Designing a minibinder for the Slashvirus DNA polymerase III epsilon subunit

Target sequence: MTYSFIDLETTGLIPGADQIIQAALIRTDDDFNIVGEVNFKVKLHRGKQLTPFIQELLKVTKDDLLYGLKEEDAIYMISDLLKDTITVAQFASFDLAFLNQGDPCLKLNLGAFICTKTLNQYHYPDENSSLKPTCERLGIKLDNHHDAYHDIKATIEVLKHHKEQGHEILMNTMMKFPTRELLFVPENATVIDTEGNPIN

Starting binder: MEAFSSFPKSEVEALLAIARYFMKNGTKVTAESMEEIRELIEKNGLDAILKPDDDDDDDDSSFRIIFGPKSGSDDNYIRFPFA

Predicted structure:
Amino acid sequence: MTYSFIDLETTGLIPGADQIIQAALIRTDDDFNIVGEVNFKVKLHRGKQLTPFIQELLKVTKDDLLYGLKEEDAIYMISDLLKDTITVAQFASFDLAFLNQGDPCLKLNLGAFICTKTLNQYHYPDENSSLKPTCERLGIKLDNHHDAYHDIKATIEVLKHHKEQGHEILMNTMMKFPTRELLFVPENATVIDTEGNPIN
Amino acid sequence: MEAFSSFPKSEVEALLAIARYFMKNGTKVTAESMEEIRELIEKNGLDAILKPDDDDDDDDSSFRIIFGPKSGSDDNYIRFPFA
Repeated sequence: MTYSFIDLETTGLIPGADQIIQAALIRTDDDFNIVGEVNFKVKLHRGKQLTPFIQELLKVTKDDLLYGLKEEDAIYMISDLLKDTITVAQFASFDLAFLNQGDPCLKLNLGAFICTKTLNQYHYPDENSSLKPTCERLGIKLDNHHDAYHDIKATIEVLKHHKEQGHEILMNTMMKFPTRELLFVPENATVIDTEGNPIN
Repeated sequence: MEAFSSFPKSEVEALLAIARYFMKNGTKVTAESMEEIRELIEKNGLDAILKPDDDDDDDDSSFRIIFGPKSGSDDNYIRFPFA
């Protein structure tokens, strides 16, 4: 088992103020064959609400979350399954920030990671690095964008594309974009600017 | 399946143990191993069912373990390829 691709859907962009509401992990071997998947909803904390914007964007209602896992259990499951694999996410700082607020007794055991948004910008500096524009440019199928399963399937194809092109696969590296904050930077991470120069 | 004989009692630990098992490289799912999984679910009282995957996007040979259903929702699952 080599890669664990993750995607988290949330009530908003701020860890702590916002929460996870959907989580998925797809494990692949070295050849990107899918060997397993977990996929689940996360129940709302008491008093938390879904904005109309999030409901429309994610095609989710409050009732869809009624039987979801508690957020702490979701973080526990995903964090445990990441052990001894390369973690892959489209914008790793975002997903890792939400996972890092988990159970104090269960630390995020992050090994190596790949941020595909960083790879997209690094290898295609004149193009939009977000998942949907990248998939459109590369001819990668992206059905039901903002559905965790389909977003992960597309992210797998994006990483495969970079390997097929002979691009350097930047490990443990996050790009600082001018308009976005890095919400979480692992201790072992290199931060680069949009020109590829280390800045941490 | 000897790995499941010490299955954790909490539902989350049980589901995690099953997920770990299927995510091992080289694990094969057979009719016998699926029946063992059904027995493990029942013996440990897991709120889970084993169901063929009706989604034909990219994998016609897979199964789901649906967990936590109260009204028949398929939203929470572990999915694995069939051998």

Every structure here, and every gain, loss or tie in binding, is a computational estimate rather than a measurement.

1. If the binder takes on E13A+L16E+D75E, its engagement with the target will likely be impaired. No reliable pose emerges. Originally, binder helix residues E13 and L16 touch target Y76, L16 also meets D80 and L81, and loop residue D75 pairs with target K41. Placing glutamate near the acidic D80 may contribute.

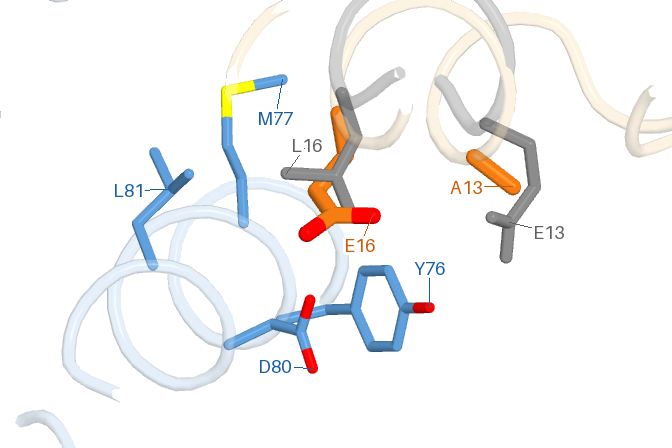
L16E and E13A with target Y76, M77, D80 and L81; close-ups show old side chains gray, new ones orange and target residues blue. Only one of the repeated predictions is pictured each time, with dashes for its possible hydrogen bonds; some don't hold up in repeat predictions, and the text doesn't count them.

2. The predicted consequence of M23S+K70L+D75Q is weakened binding. In the binder's first helix, serine loses methionine's contacts with target L25, R27, G36, E37 and L81, probably because it is too short. Neutral Q75 gives up the K41 salt bridge, and L70 loses a faint contact with target Y67.

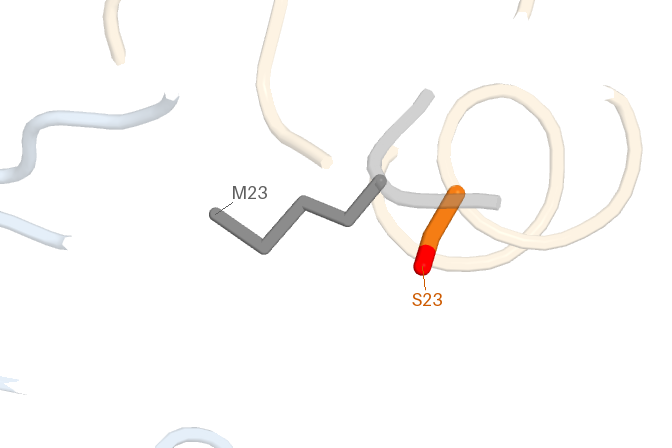
M23S, with the old binder overlaid on the new pose and no target residue near enough to draw.

3. After S73M+Y77W+F80L, the binder is expected to gain affinity over the starting design. Loop residue M73 now reaches target Y67. On the binder's third strand, W77 trades tyrosine's side-chain hydrogen bonds to target E37 and N39 for broader packing that includes Y149, while L80 remains peripheral. Added nonpolar contact plausibly helps, though no mutation is isolated. All three carry forward.

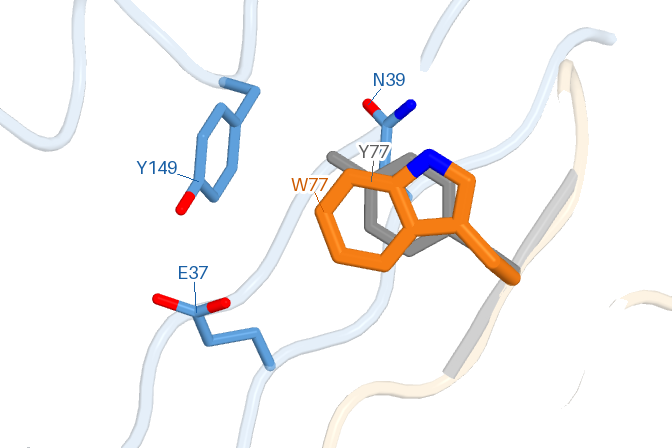
Y77W with target E37, N39 and Y149.

4. Relative to the best design so far, L16Y+M23F+A31K gives a poorer predicted binder. Y16 hydrogen-bonds to target D80 but loses leucine's contact with L81. F23 extends beyond target R27 and G36 to L25, E37, V38 and L81, while position 31 stays outside the interface. More contact need not mean a better fit.

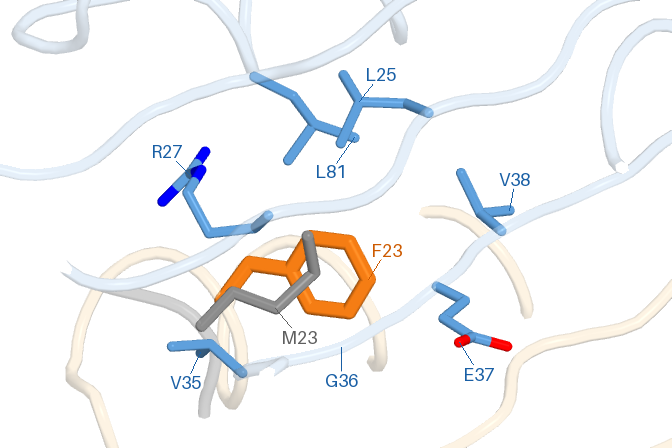
M23F with target L25, R27, V35–V38 and L81.

5. According to the structural model, L16Y+M23F decreases binding. F23 spreads across the same patch, and Y16 again gains the D80 hydrogen bond while losing L81. A31K is therefore not needed for the loss; the two rings may fit this binder less well than leucine and methionine.

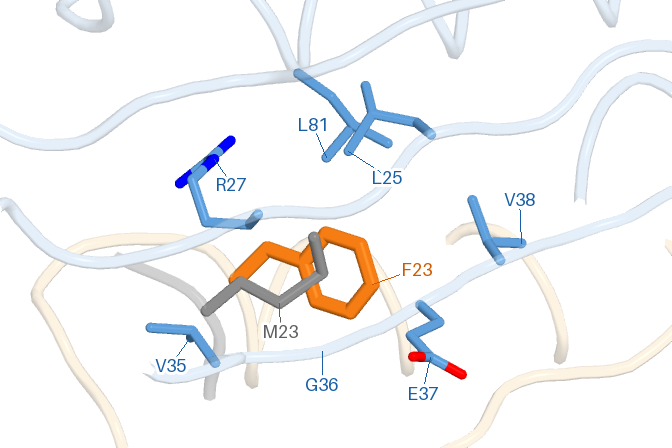
M23F beside target L25, R27, V35–V38 and L81.

6. With F63L+S71K, engagement with the target will likely be enhanced. Position 63, on the binder's second strand, makes no lasting target contact as either residue. In the loop, K71 reaches target Y67, which serine did not. Lysine's long hydrocarbon stem suits an aromatic neighbor, although F63L could also help indirectly. Both mutations carry forward.

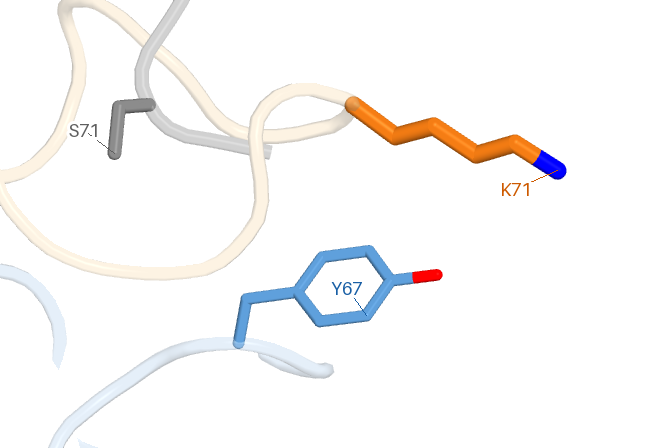
S71K with target Y67, the old binder overlaid on the new pose.

7. The computed consequence of V12L+L15A+R79N is weakened binding. In the binder's helix, L12 still meets target D73, while A15 loses a light touch on M77. Strand residue N79 hydrogen-bonds to target E37 but lacks arginine's salt bridge there and its hydrogen bond to Y149. Charge and reach may both matter.

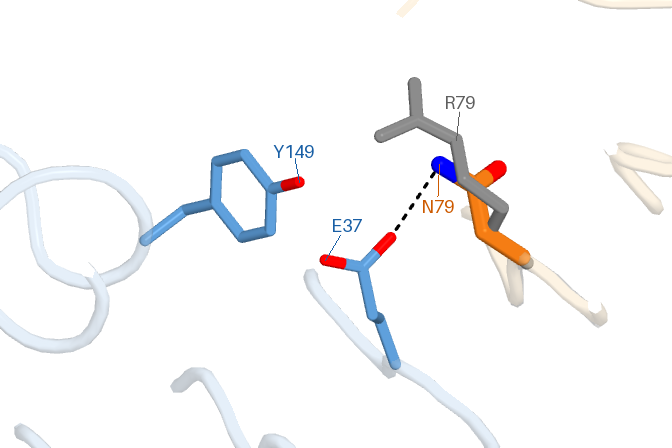
R79N with target E37 and Y149.

8. After R20K+M23G+D75W, the binder is predicted to lose affinity against the best design so far. Helix residue K20, though still positive, drops the salt bridge to target D80. G23 hydrogen-bonds to the target V35 backbone but has no side chain to cover R27 and G36. W75 lies against target K41 and D64, sacrificing the K41 salt bridge.

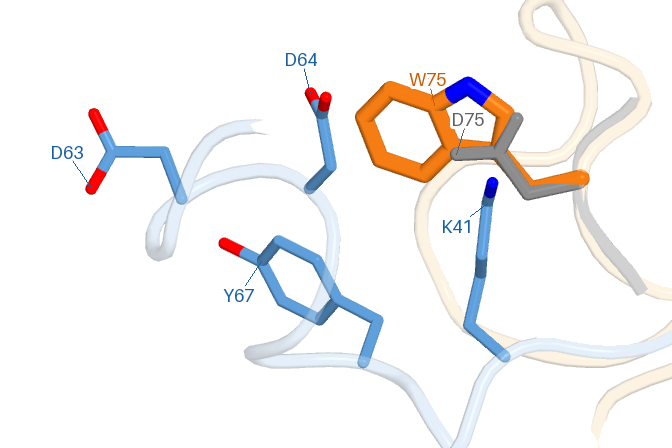
D75W with target K41, D63, D64 and Y67.

9. Relative to the best design so far, R20F+N76F gives a far poorer predicted binder. The pose shifts, and F20 meets target M77 and L81 instead of pairing with D80. Strand residue F76 still touches target F40 but cannot make asparagine's hydrogen bonds to the backbone of K41 and Y67. These polar links probably help position the binder.

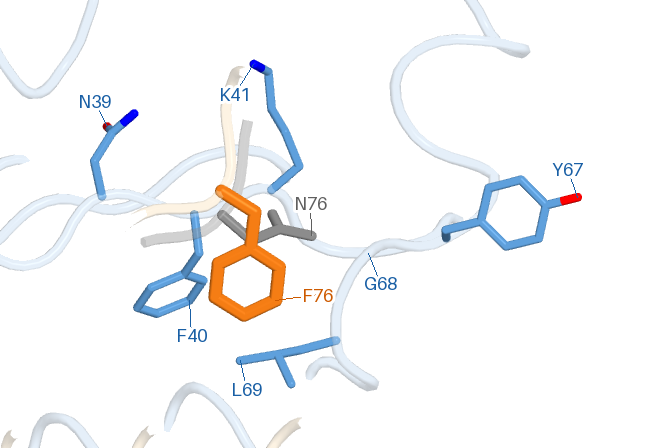
N76F with target N39–K41 and Y67–L69.

10. In the model, L16Y+I78V leaves binding about the same, so neither is kept. Y16 again exchanges target L81 for a hydrogen bond to D80. Strand residue V78, like isoleucine, only grazes target E37 and V38. Elsewhere, binder L15 gains packing with target M77 while binder F67 loses F40 and L69, changes that may offset each other.

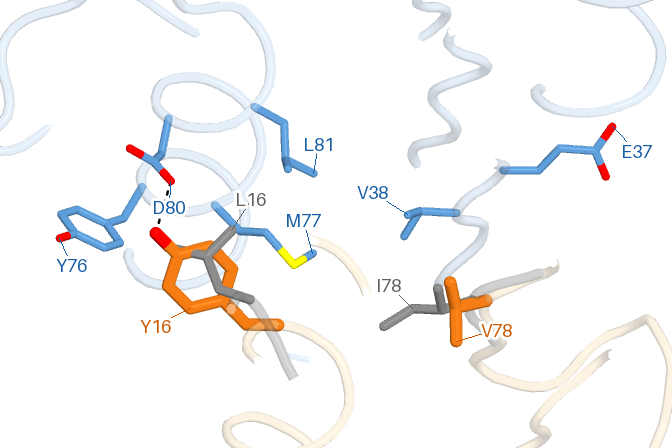
L16Y and I78V with target E37, V38, Y76, M77, D80 and L81.

11. If the binder takes on L16Y+G68M, its engagement will likely be preserved. Y16 makes the same exchange, and loop residue M68 only brushes target Y67, where glycine had no lasting contact. Neither offers an evident net benefit, and the best design so far stands.

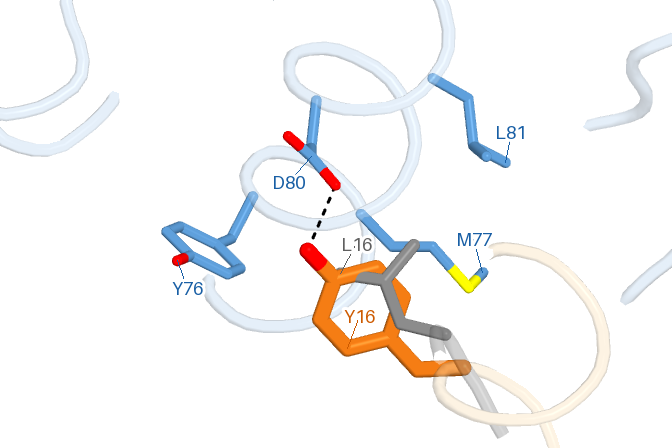
L16Y with target Y76, M77, D80 and L81.

12. The predicted consequence of L16Y+M23F, now alongside L63 and K71, is roughly unchanged binding. Y16 again bonds to target D80, and F23 covers the broader patch. These local contacts do not explain why the pair is tolerated here but not in design 5; the surrounding sequence may matter. The pair is not kept.

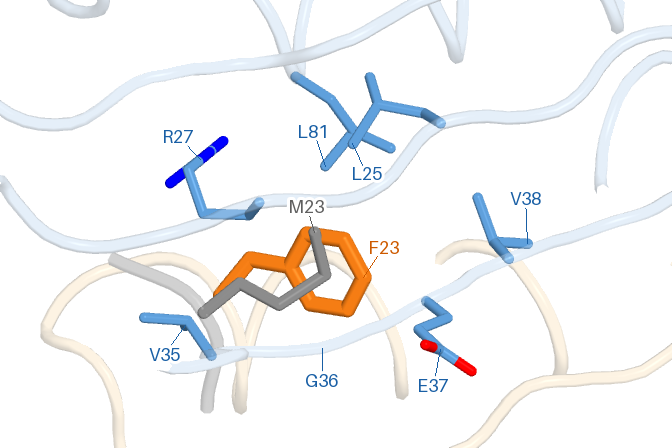
M23F among target L25, R27, V35–V38 and L81.

13. After F67V+P81H, the binder is expected to show a large loss in affinity. On its second strand, the smaller V67 keeps target F40 but no longer reaches L69. On the third, H81 leaves target V35 for I34 and a hydrogen bond to E37. Reduced hydrophobic coverage or the loss of proline's rigidity could be responsible.

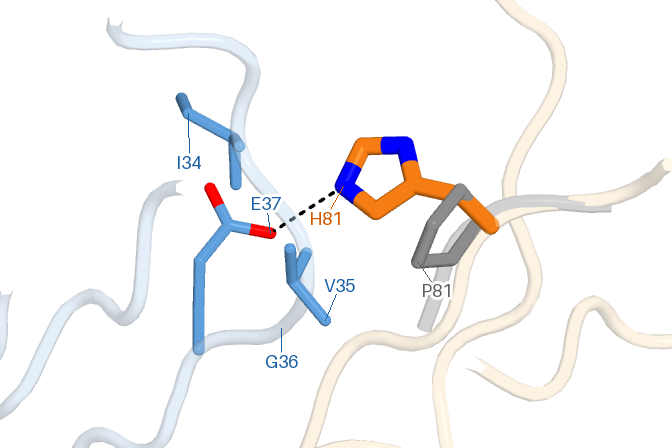
P81H with target I34–E37.

14. Relative to the best design so far, F22Y+N76Q gives an about equivalent predicted binder and is not adopted. Helix residue Y22 skims target V35, as phenylalanine does. Q76 retains the F40 contact and the hydrogen bonds to the backbone of target K41 and Y67. Compared with design 9, this suggests that the amide matters more than its exact reach.

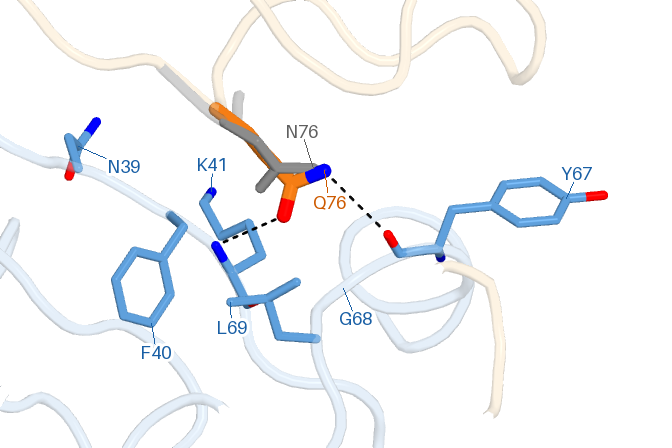
N76Q with target N39–K41 and Y67–L69.

15. According to the structural model, V12G+L80M+P81Y sharply decreases binding. G12 loses target D73, and glycine may destabilize the binder's helix. M80 sits more fully against target V35 and G36, while Y81 meets I34 and hydrogen-bonds to V35 and E37. As in design 13, replacing proline accompanies a large loss, but its role is not isolated.

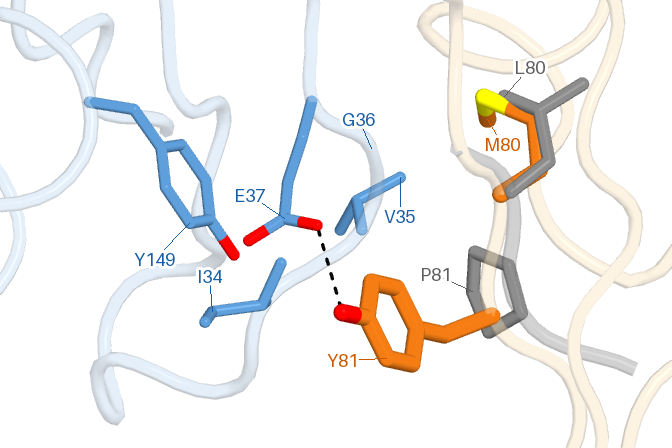
P81Y and L80M with target I34–E37 and Y149.

16. With L15M+I78N, engagement will likely be severely impaired. The model cannot place the binder reliably. Binder L15 and I78 previously made only glancing contacts, with target M77 and with E37 and V38 respectively, so those contacts hardly explain the result. A polar asparagine may disturb the strand's hydrophobic packing.

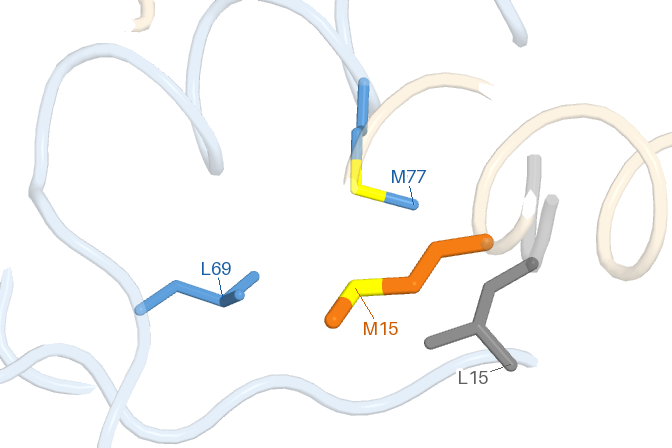
L15M with target L69 and M77.

The best overall is design 6, which combines S73M+Y77W+F80L with F63L+S71K. It is predicted to bind far better than the start, with a confidently modelled interface.

Final binder: MEAFSSFPKSEVEALLAIARYFMKNGTKVTAESMEEIRELIEKNGLDAILKPDDDDDDDDSSLRIIFGPKKGMDDNWIRLPFA

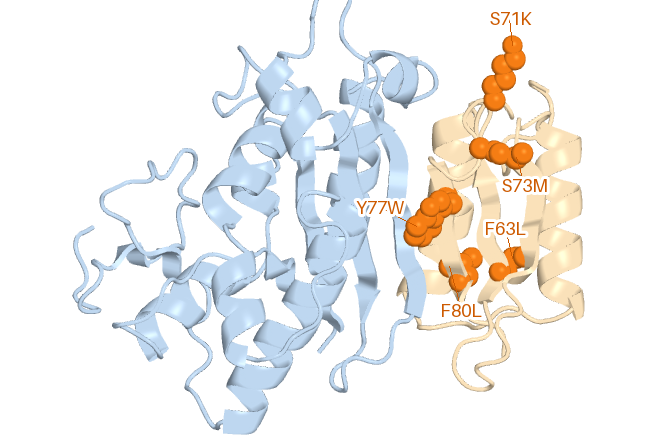
The final complex, target pale blue and binder pale orange, with side chains that differ from the start as orange spheres.

The predictions favor a binder strand paired with the backbone of target E37 and N39. Along it, they favor an amide at 76 for the backbone of target K41 and Y67, a broad aromatic at 77 near Y149, arginine at 79 for E37, and proline at 81 against V35. Nearby, binder F67 covers target F40 and L69, D75 pairs with K41, and P69 and the long side chain of K71 meet Y67.

On the binder's helix, the predictions favor V12 against target D73, leucine at 16 across Y76, M77, D80 and L81, arginine at 20 for D80, and methionine at 23 over R27 and G36. Aromatics at 16 and 23 bring no predicted gain. They argue against removing the salt bridges, shrinking binder positions 12, 23 or 67, replacing P81, or introducing E16, F76 or N78. Because mutations come in groups, these preferences for individual residues remain inferences.